Biochemist: The target is a muconolactone isomerase domain-containing protein from Mesorhizobium: MQFFALLTRNTEKFTDADFAPLLPGEAEQRRTLYAEGAVRQVWNRGDIPGSGMMFEARSDADVRGHLATLPLIKAGMMDISAIVPLNPYPGFGPKR

The starting binder is a nanobody: EVQLVESGGGVVQPGGSLRLSCAASGFSISSYILYWYRQAAGIERELIASINPDGDAVYVDSVKGRFTISRDNSENTMYLQMNSLRAEDTGLYYCAAYQVVNGPTPLGKKYWGQGTLVTVSS

Co-folded model of the target and the binder:
């Protein structure tokens, strides 16, 4: 089952100097989640600092478990704004 | 009143060890992410480690493998075990606390201690 997770960086309480040293570890853990098949795609947000992430997971709790492994989530520097379960869109099928 | 008080700083030889404590009062640390920062003379205060309510720790590369952050919720205290100390570890060490839970709480701020001095000199 697919889930879309919307993440927001906590730029009110943390500075660029707080984020910068954690970014390499964040990228490595995101790479690990991708290699394991838990994350299918990652985007940088275009509206505010943060990320969009597409998960292949069994439940909301499973997605939250994956997100909890991220250094920025562990450090309170990234907030989970939403986790939305997604169902297949039937409108592209060959039917009339 | 909310307070964070650091202790355990001092003078130590290179390669030595120190254990810092951060005692909280006026609130329970159980739902807070706790942090150690340090500030060397003439530079900006830098994050070195954090620990969340679940006990998950994050370290910056410069201290990884040498420092260990821990928390004891029953003692309302956080610790930093510092091993294999180097001259560049010299600075003023601050603890900080932040509650991630969004709600109408007066604790939406990040709280700071006063600092404890660590000097690593030969």
């Amino acid at each position: 089952m697919q889930f879309f997770a919307l993440l927001t960086r906590n730029t009110e309480k943390f500075t660029d100097a707080d984020f910068a040293p954690l970014l390499p570890g964040e990228a490595e853990q995101r790479r690990t989640l991708y290699a394991e098949g838990a994350v299918r795609q990652v985007w940088n947000r275009g509206d505010i600092p943060g990320s969009g992430m597409m998960f292949e997971a069994r439940s909301d709790a499973d997605v939250r478990g994956h997100l909890a492994t991220l250094p920025l989530i562990k450090a309170g520097m990234m907030d989970i704004s939403a986790i939305v379960p997604l169902n297949p869109y039937p409108g592209f099928g060959p039917k009339r | 009143e909310v307070q964070l008080v650091e202790s355990g700083g001092g003078v130590v030889q290179p390669g030595g060890s120190l254990r810092l404590s951060c005692a909280a009062s006026g609130f329970s640390i159980s739902s807070y992410i706790l942090y150690w920062y340090r500030q060397a003379a003439g530079i900006e205060r830098e994050l070195i480690a954090s620990i969340n309510p679940d006990g998950d720790a994050v370290y910056v590369d410069s201290v990884k493998g040498r420092f260990t952050i821990s928390r004891d919720n029953s003692e309302n205290t956080m610790y930093l075990q510092m091993n294999s100390l180097r001259a560049e570890d010299t600075g003023l060490y601050y603890c900080a606390a932040y509650q991630v839970v969004n709600g109408p709480t007066p604790l939406g701020k990040k709280y700071w201690g006063q600092g404890t001095l660590v000097t690593v000199s030969s």

How does it sit?

Structural biologist: The structures and binding effects here are all computed, not measured. Numbering runs sequentially along each chain, without an antibody scheme.

In the binder's CDR1, Ile33 rests on target Ala75, while Tyr35 hydrogen-bonds to that alanine's backbone and lies against Phe14. In CDR2, Val58 nestles among target Leu22, Pro71 and Lys74, and Asp56 also touches Lys74. Framework Tyr37 hydrogen-bonds to target Asp18, and framework Val60 meets target Pro21. In CDR3, Tyr98 lies against target Lys13 and Phe14 and hydrogen-bonds to Asn10, while the Gly108 backbone bonds to target Lys13.

Biochemist: Each round mutates the running best, initially this nanobody. What does Asn52→Trp do?

Structural biologist: It is predicted to be severely damaging. Asn52, in CDR2, only grazes target Lys74, yet with tryptophan there the binder cannot be placed reliably. Probably there is too little room for so large a ring.

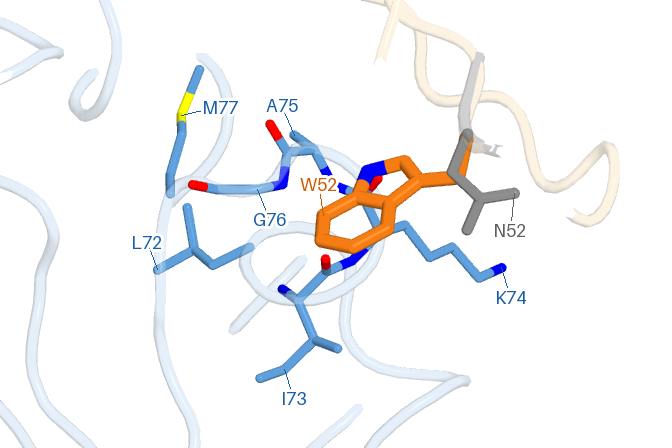
Asn52→Trp overlaid on the earlier pose near target Lys74 and Ala75, with the old side chain gray, the new one orange and target residues blue. Each close-up shows one of several predicted models, with close polar atoms joined by dashes; the text goes by what most predictions agree on, which may be fewer bonds.

Biochemist: And Val58→Ala/Pro104→Arg/Lys110→Thr?

Structural biologist: That variant is predicted to bind far more weakly, with no dependable pose. In CDR3, Pro104 has no stable contact and Lys110 only brushes target Lys13, Phe14 and Asp18. Trimming Val58 away from target Leu22, Pro71 and Lys74 is a plausible cause, but the mutations aren't separated.

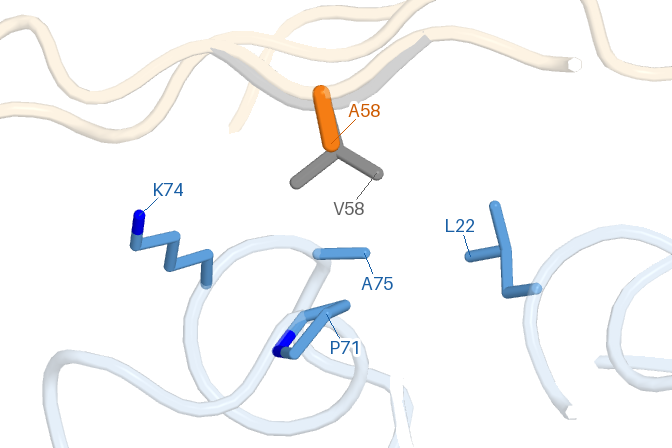
Val58→Ala overlaid on the earlier pose beside target Leu22, Pro71 and Lys74.

Biochemist: What about Ile33→Val/Tyr98→Leu/Lys110→Met?

Structural biologist: The set is predicted to be tolerated, without a gain, so the start remains the running best. The binder sits differently, though: Val33 meets target Ala20, Leu98 meets target Leu23, and Met110 meets target Pro24. With all three on new partners, this says little about their fit at the original site.

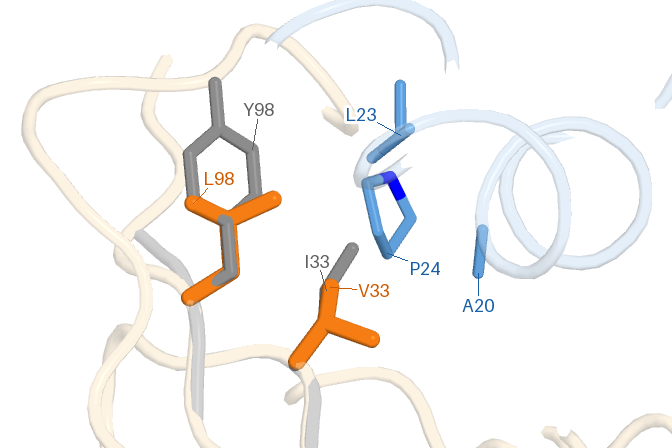
Tyr98→Leu/Ile33→Val near target Ala20, Leu23 and Pro24, with the old binder overlaid on the new pose.

Biochemist: How does Ile33→Tyr/Tyr35→Asn/Asn52→Ser fare?

Structural biologist: It is expected to reduce affinity sharply, and no convincing complex emerges. Asparagine probably cannot span target Phe14 and the Ala75 backbone as Tyr35 does, and a tyrosine at 33 may crowd Ala75. Any of the three mutations could contribute.

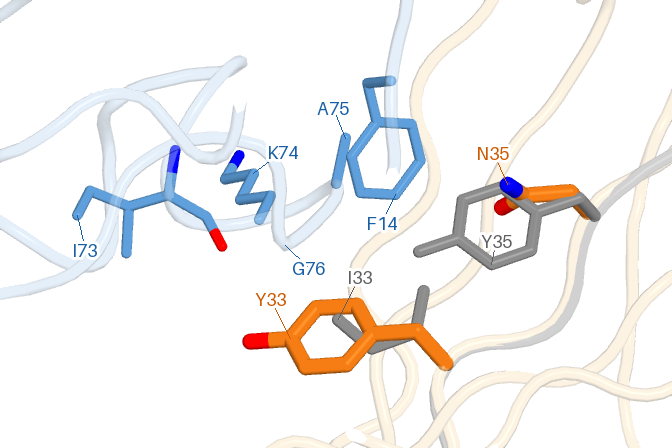
Ile33→Tyr/Tyr35→Asn superimposed on the earlier pose by target Phe14 and Ala75.

Biochemist: What happens with Gly108→Tyr?

Structural biologist: It is predicted to diminish binding. The backbone hydrogen bond to target Lys13 survives, so the contacts don't explain the loss. Glycine may allow a CDR3 conformation that larger residues find costly.

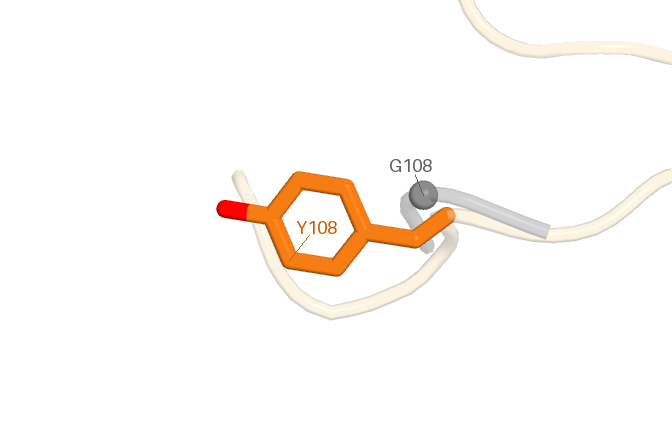
Gly108→Tyr, with no target residue near enough to be drawn.

Biochemist: And Tyr98→Leu by itself?

Structural biologist: This is predicted to boost binding, and it becomes the running best. Leucine gives up the hydrogen bond to target Asn10 but stays against Lys13 and Phe14. Elsewhere, binder Ser50 now touches target Ala75, and binder Lys110 bonds to the target's Lys13 backbone. A smaller hydrophobic side chain may let its neighbours settle closer while still suiting the phenyl ring and lysine's carbon chain.

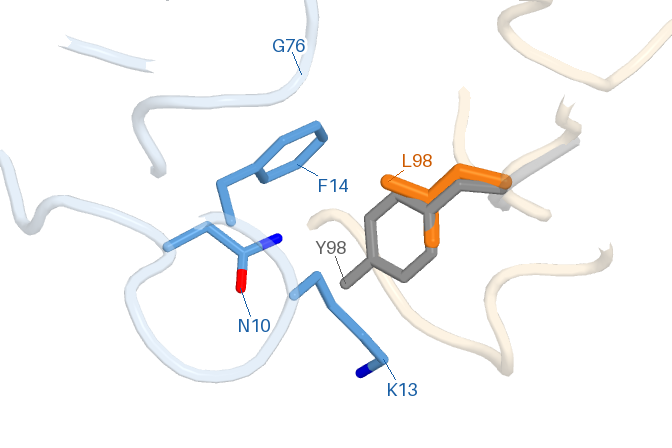
Tyr98→Leu among target Asn10, Lys13, Phe14 and Gly76.

Biochemist: With Leu98 in place, what does Gly103→Tyr/Pro104→Arg/Pro106→Lys do?

Structural biologist: The combination is expected to enhance affinity, and all three CDR3 mutations carry forward. Both prolines only skim the target around Asp79. Now Arg104 lies against that aspartate, and the Lys106 backbone hydrogen-bonds to target Lys13 and Asp79. Position 103 has no lasting contact either way. Replacing proline frees a backbone NH, and positive charge may suit Asp79, but no single mutation can take the credit.

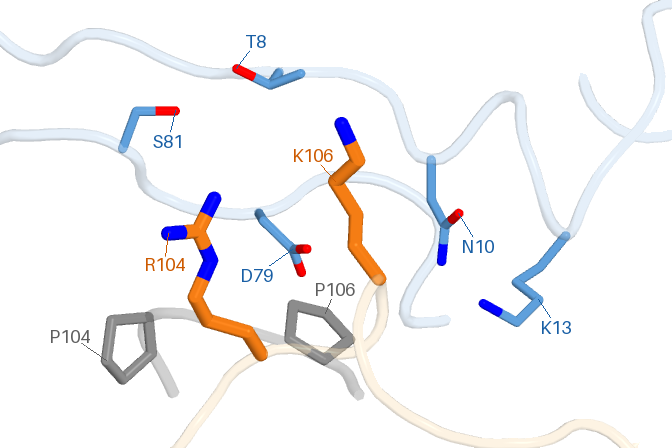
Pro106→Lys/Pro104→Arg near target Lys13 and Asp79, with the old binder overlaid on the new pose.

Biochemist: What about Val58→Asp?

Structural biologist: It is predicted to be highly damaging, leaving no trustworthy pose. Valine covers target Leu22, Pro71 and Lys74. Burying a short carboxylate on that largely nonpolar patch probably costs more than the nearby lysine can repay.

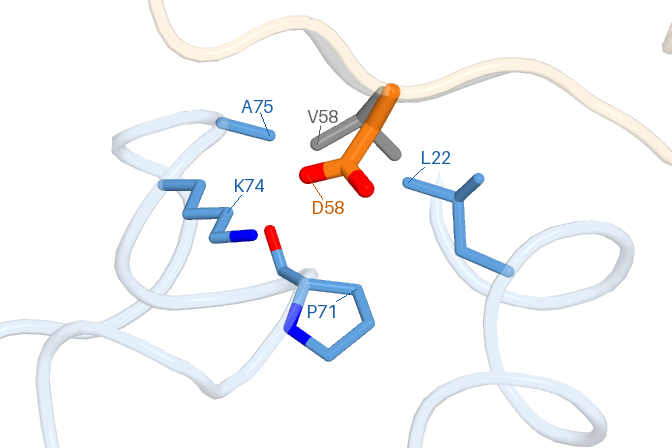
Val58→Asp overlaid on the earlier pose beside target Leu22, Pro71 and Lys74.

Biochemist: And Ser50→Pro/Val58→Glu/Leu98→Ile?

Structural biologist: This variant is predicted to bind much more weakly. Glu58 forms a salt bridge with target Lys74 and keeps Pro71 but loses Leu22. Ile98 keeps target Lys13 but loses Phe14. Pro50 still touches target Ala75, and binder Leu107 gains contact with target Gly76. The new interactions seem not to offset the lost hydrophobic packing, although proline might also strain CDR2.

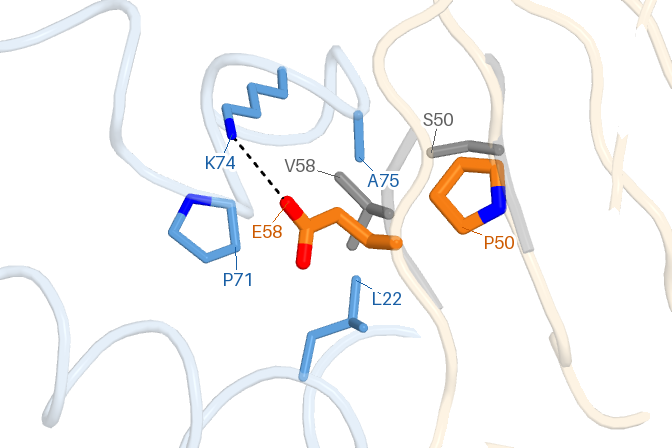
Val58→Glu/Ser50→Pro with target Leu22, Pro71, Lys74 and Ala75.

Biochemist: How does Thr105→Ile compare?

Structural biologist: It is predicted to be tolerated, and the running best stands. Thr105, in CDR3, hydrogen-bonds to target Asn10, Asp79 and the Gly76 backbone, whereas isoleucine merely brushes Asp79. The contacts don't reveal why losing that network costs so little.

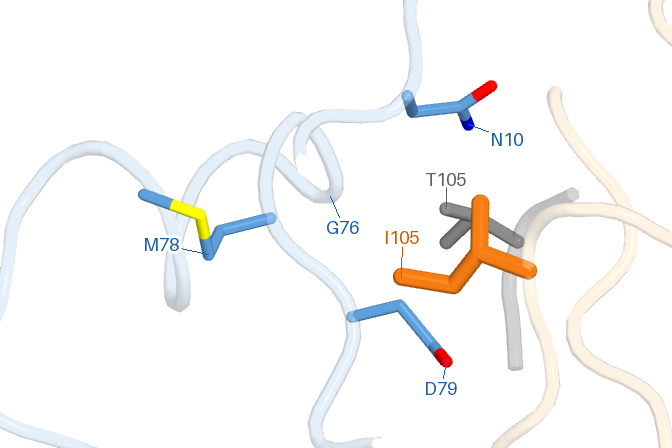
Thr105→Ile beside target Asn10, Gly76 and Asp79.

Biochemist: What comes of Tyr35→Pro/Ser50→Asn/Gly108→Tyr?

Structural biologist: Together they are expected to reduce affinity greatly, and the binder's placement becomes uncertain. Proline removes the ring and hydroxyl that engage target Phe14 and Ala75, and Asn50 adds bulk beside Ala75. Tyr108 is already unfavorable alone in an earlier round, so the blame may be shared.

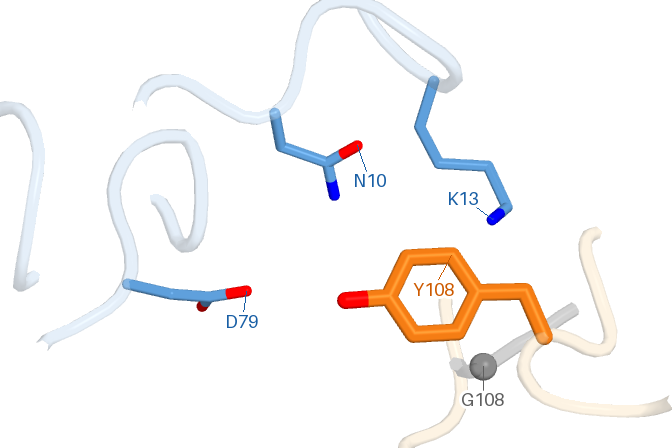
Gly108→Tyr superimposed on the earlier pose near target Asn10, Lys13 and Asp79.

Biochemist: And Ser50→Glu/Gly108→Asp/Lys110→Val?

Structural biologist: These are predicted to diminish binding steeply, with no reliable pose to inspect. In the running best, Ser50 touches target Ala75, Gly108 and Lys110 both bond to target Lys13, and Lys110 also rests on Phe14. Acids at two small positions and a shorter side chain at 110 could disturb both patches.

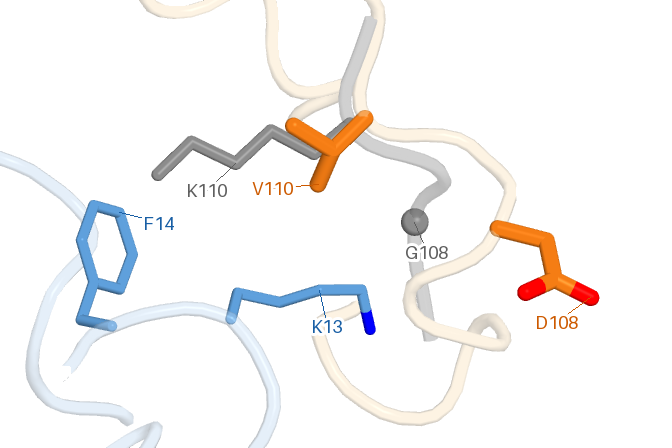
Lys110→Val/Gly108→Asp overlaid on the earlier pose by target Lys13 and Phe14.

Biochemist: What does Thr105→Tyr do?

Structural biologist: Its predicted effect is neutral, so threonine stays. Tyrosine keeps the contact with target Gly76 and a backbone bond to Asp79 but drops the other hydrogen bonds, and binder Leu47 loses touch with target Met77. The position apparently has room for a ring.

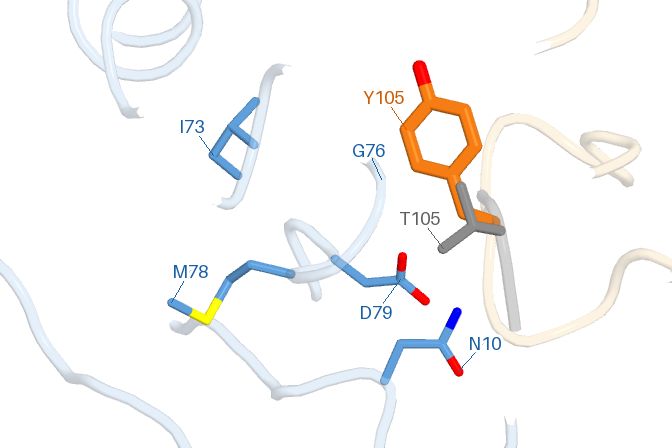
Thr105→Tyr with target Asn10, Gly76, Met78 and Asp79.

Biochemist: How about Tyr35→Val/Asp56→Glu/Leu98→Val?

Structural biologist: That design is predicted to bind far more weakly and has no well-defined pose. Valines may be too short to reach target Phe14 as Tyr35 and Leu98 do, and Val35 has no hydroxyl for the Ala75 backbone. The effect of lengthening Asp56 beside target Lys74 can't be separated out.

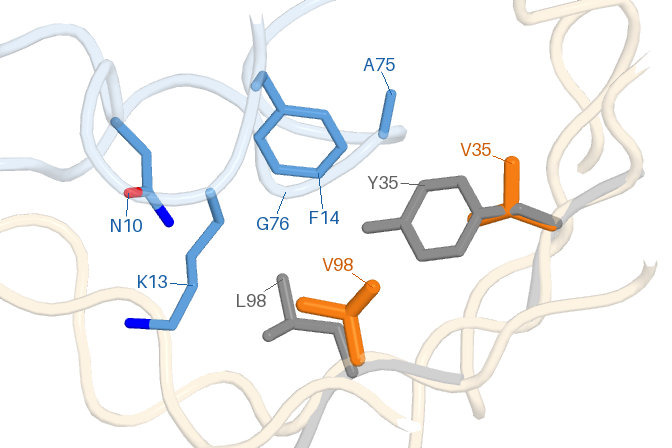
Tyr35→Val/Leu98→Val overlaid on the earlier pose near target Lys13, Phe14 and Ala75.

Biochemist: And Lys106→Ser?

Structural biologist: It is predicted to be advantageous and joins the running best. Serine preserves the backbone bonds to target Lys13 and Asp79 and adds a side-chain hydrogen bond to Asp79. This suggests that a short, well-placed hydroxyl serves better here than a long, flexible cation.

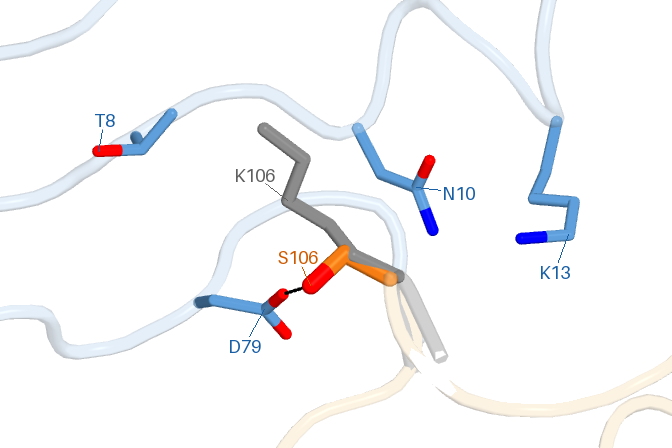
Lys106→Ser among target Thr8, Asn10, Lys13 and Asp79.

Biochemist: What happens with Thr105→Pro?

Structural biologist: Predicted binding is essentially unchanged, and the mutation isn't kept. Proline trades threonine's hydrogen bonds for packing against target Gly76, Met78 and Asp79. Meanwhile binder Tyr103 meets target Arg64 and forms a backbone-to-backbone bond with Ile80, and binder Ser106 touches target Asn10. These gains may balance the loss.

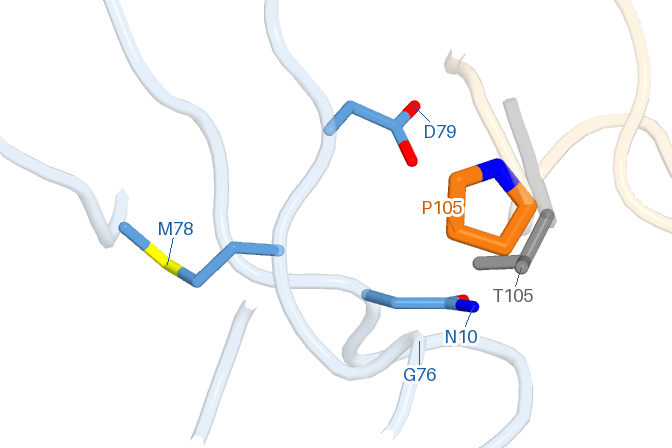
Thr105→Pro beside target Asn10, Gly76, Met78 and Asp79.

Biochemist: Which design ranks highest overall?

Structural biologist: The one carrying Tyr98→Leu/Gly103→Tyr/Pro104→Arg/Pro106→Ser, which is predicted to bind far more tightly than the start and has a confidently modelled interface: EVQLVESGGGVVQPGGSLRLSCAASGFSISSYILYWYRQAAGIERELIASINPDGDAVYVDSVKGRFTISRDNSENTMYLQMNSLRAEDTGLYYCAALQVVNYRTSLGKKYWGQGTLVTVSS

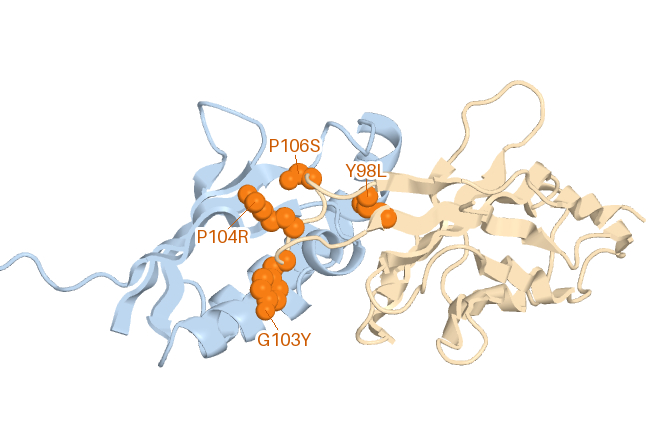
The whole final complex, with the target pale blue, the binder pale orange and side chains that differ from the start as orange spheres.

Biochemist: So what does this target want from a binder?

Structural biologist: The predictions favor hydrophobic packing beside a hydrogen-bonding CDR3. Binder Val58 suits the target's Leu22, Pro71 and Lys74 patch, and leucine at 98 outranks tyrosine against target Lys13 and Phe14. Binder Tyr35 links target Phe14 and Ala75 and looks worth keeping, though it is only ever replaced alongside other mutations.

In CDR3, they favor backbone groups free to bond with target Lys13 and Asp79, with serine at 106 and glycine at 108. Binder Arg104 and Lys110 contact the same region, but their individual worth is unresolved. Position 105 accepts quite different side chains despite threonine's many bonds.

They argue against tryptophan at 52, tyrosine at 108 and aspartate at 58, and, less directly, against giving up hydrophobic packing for a salt bridge.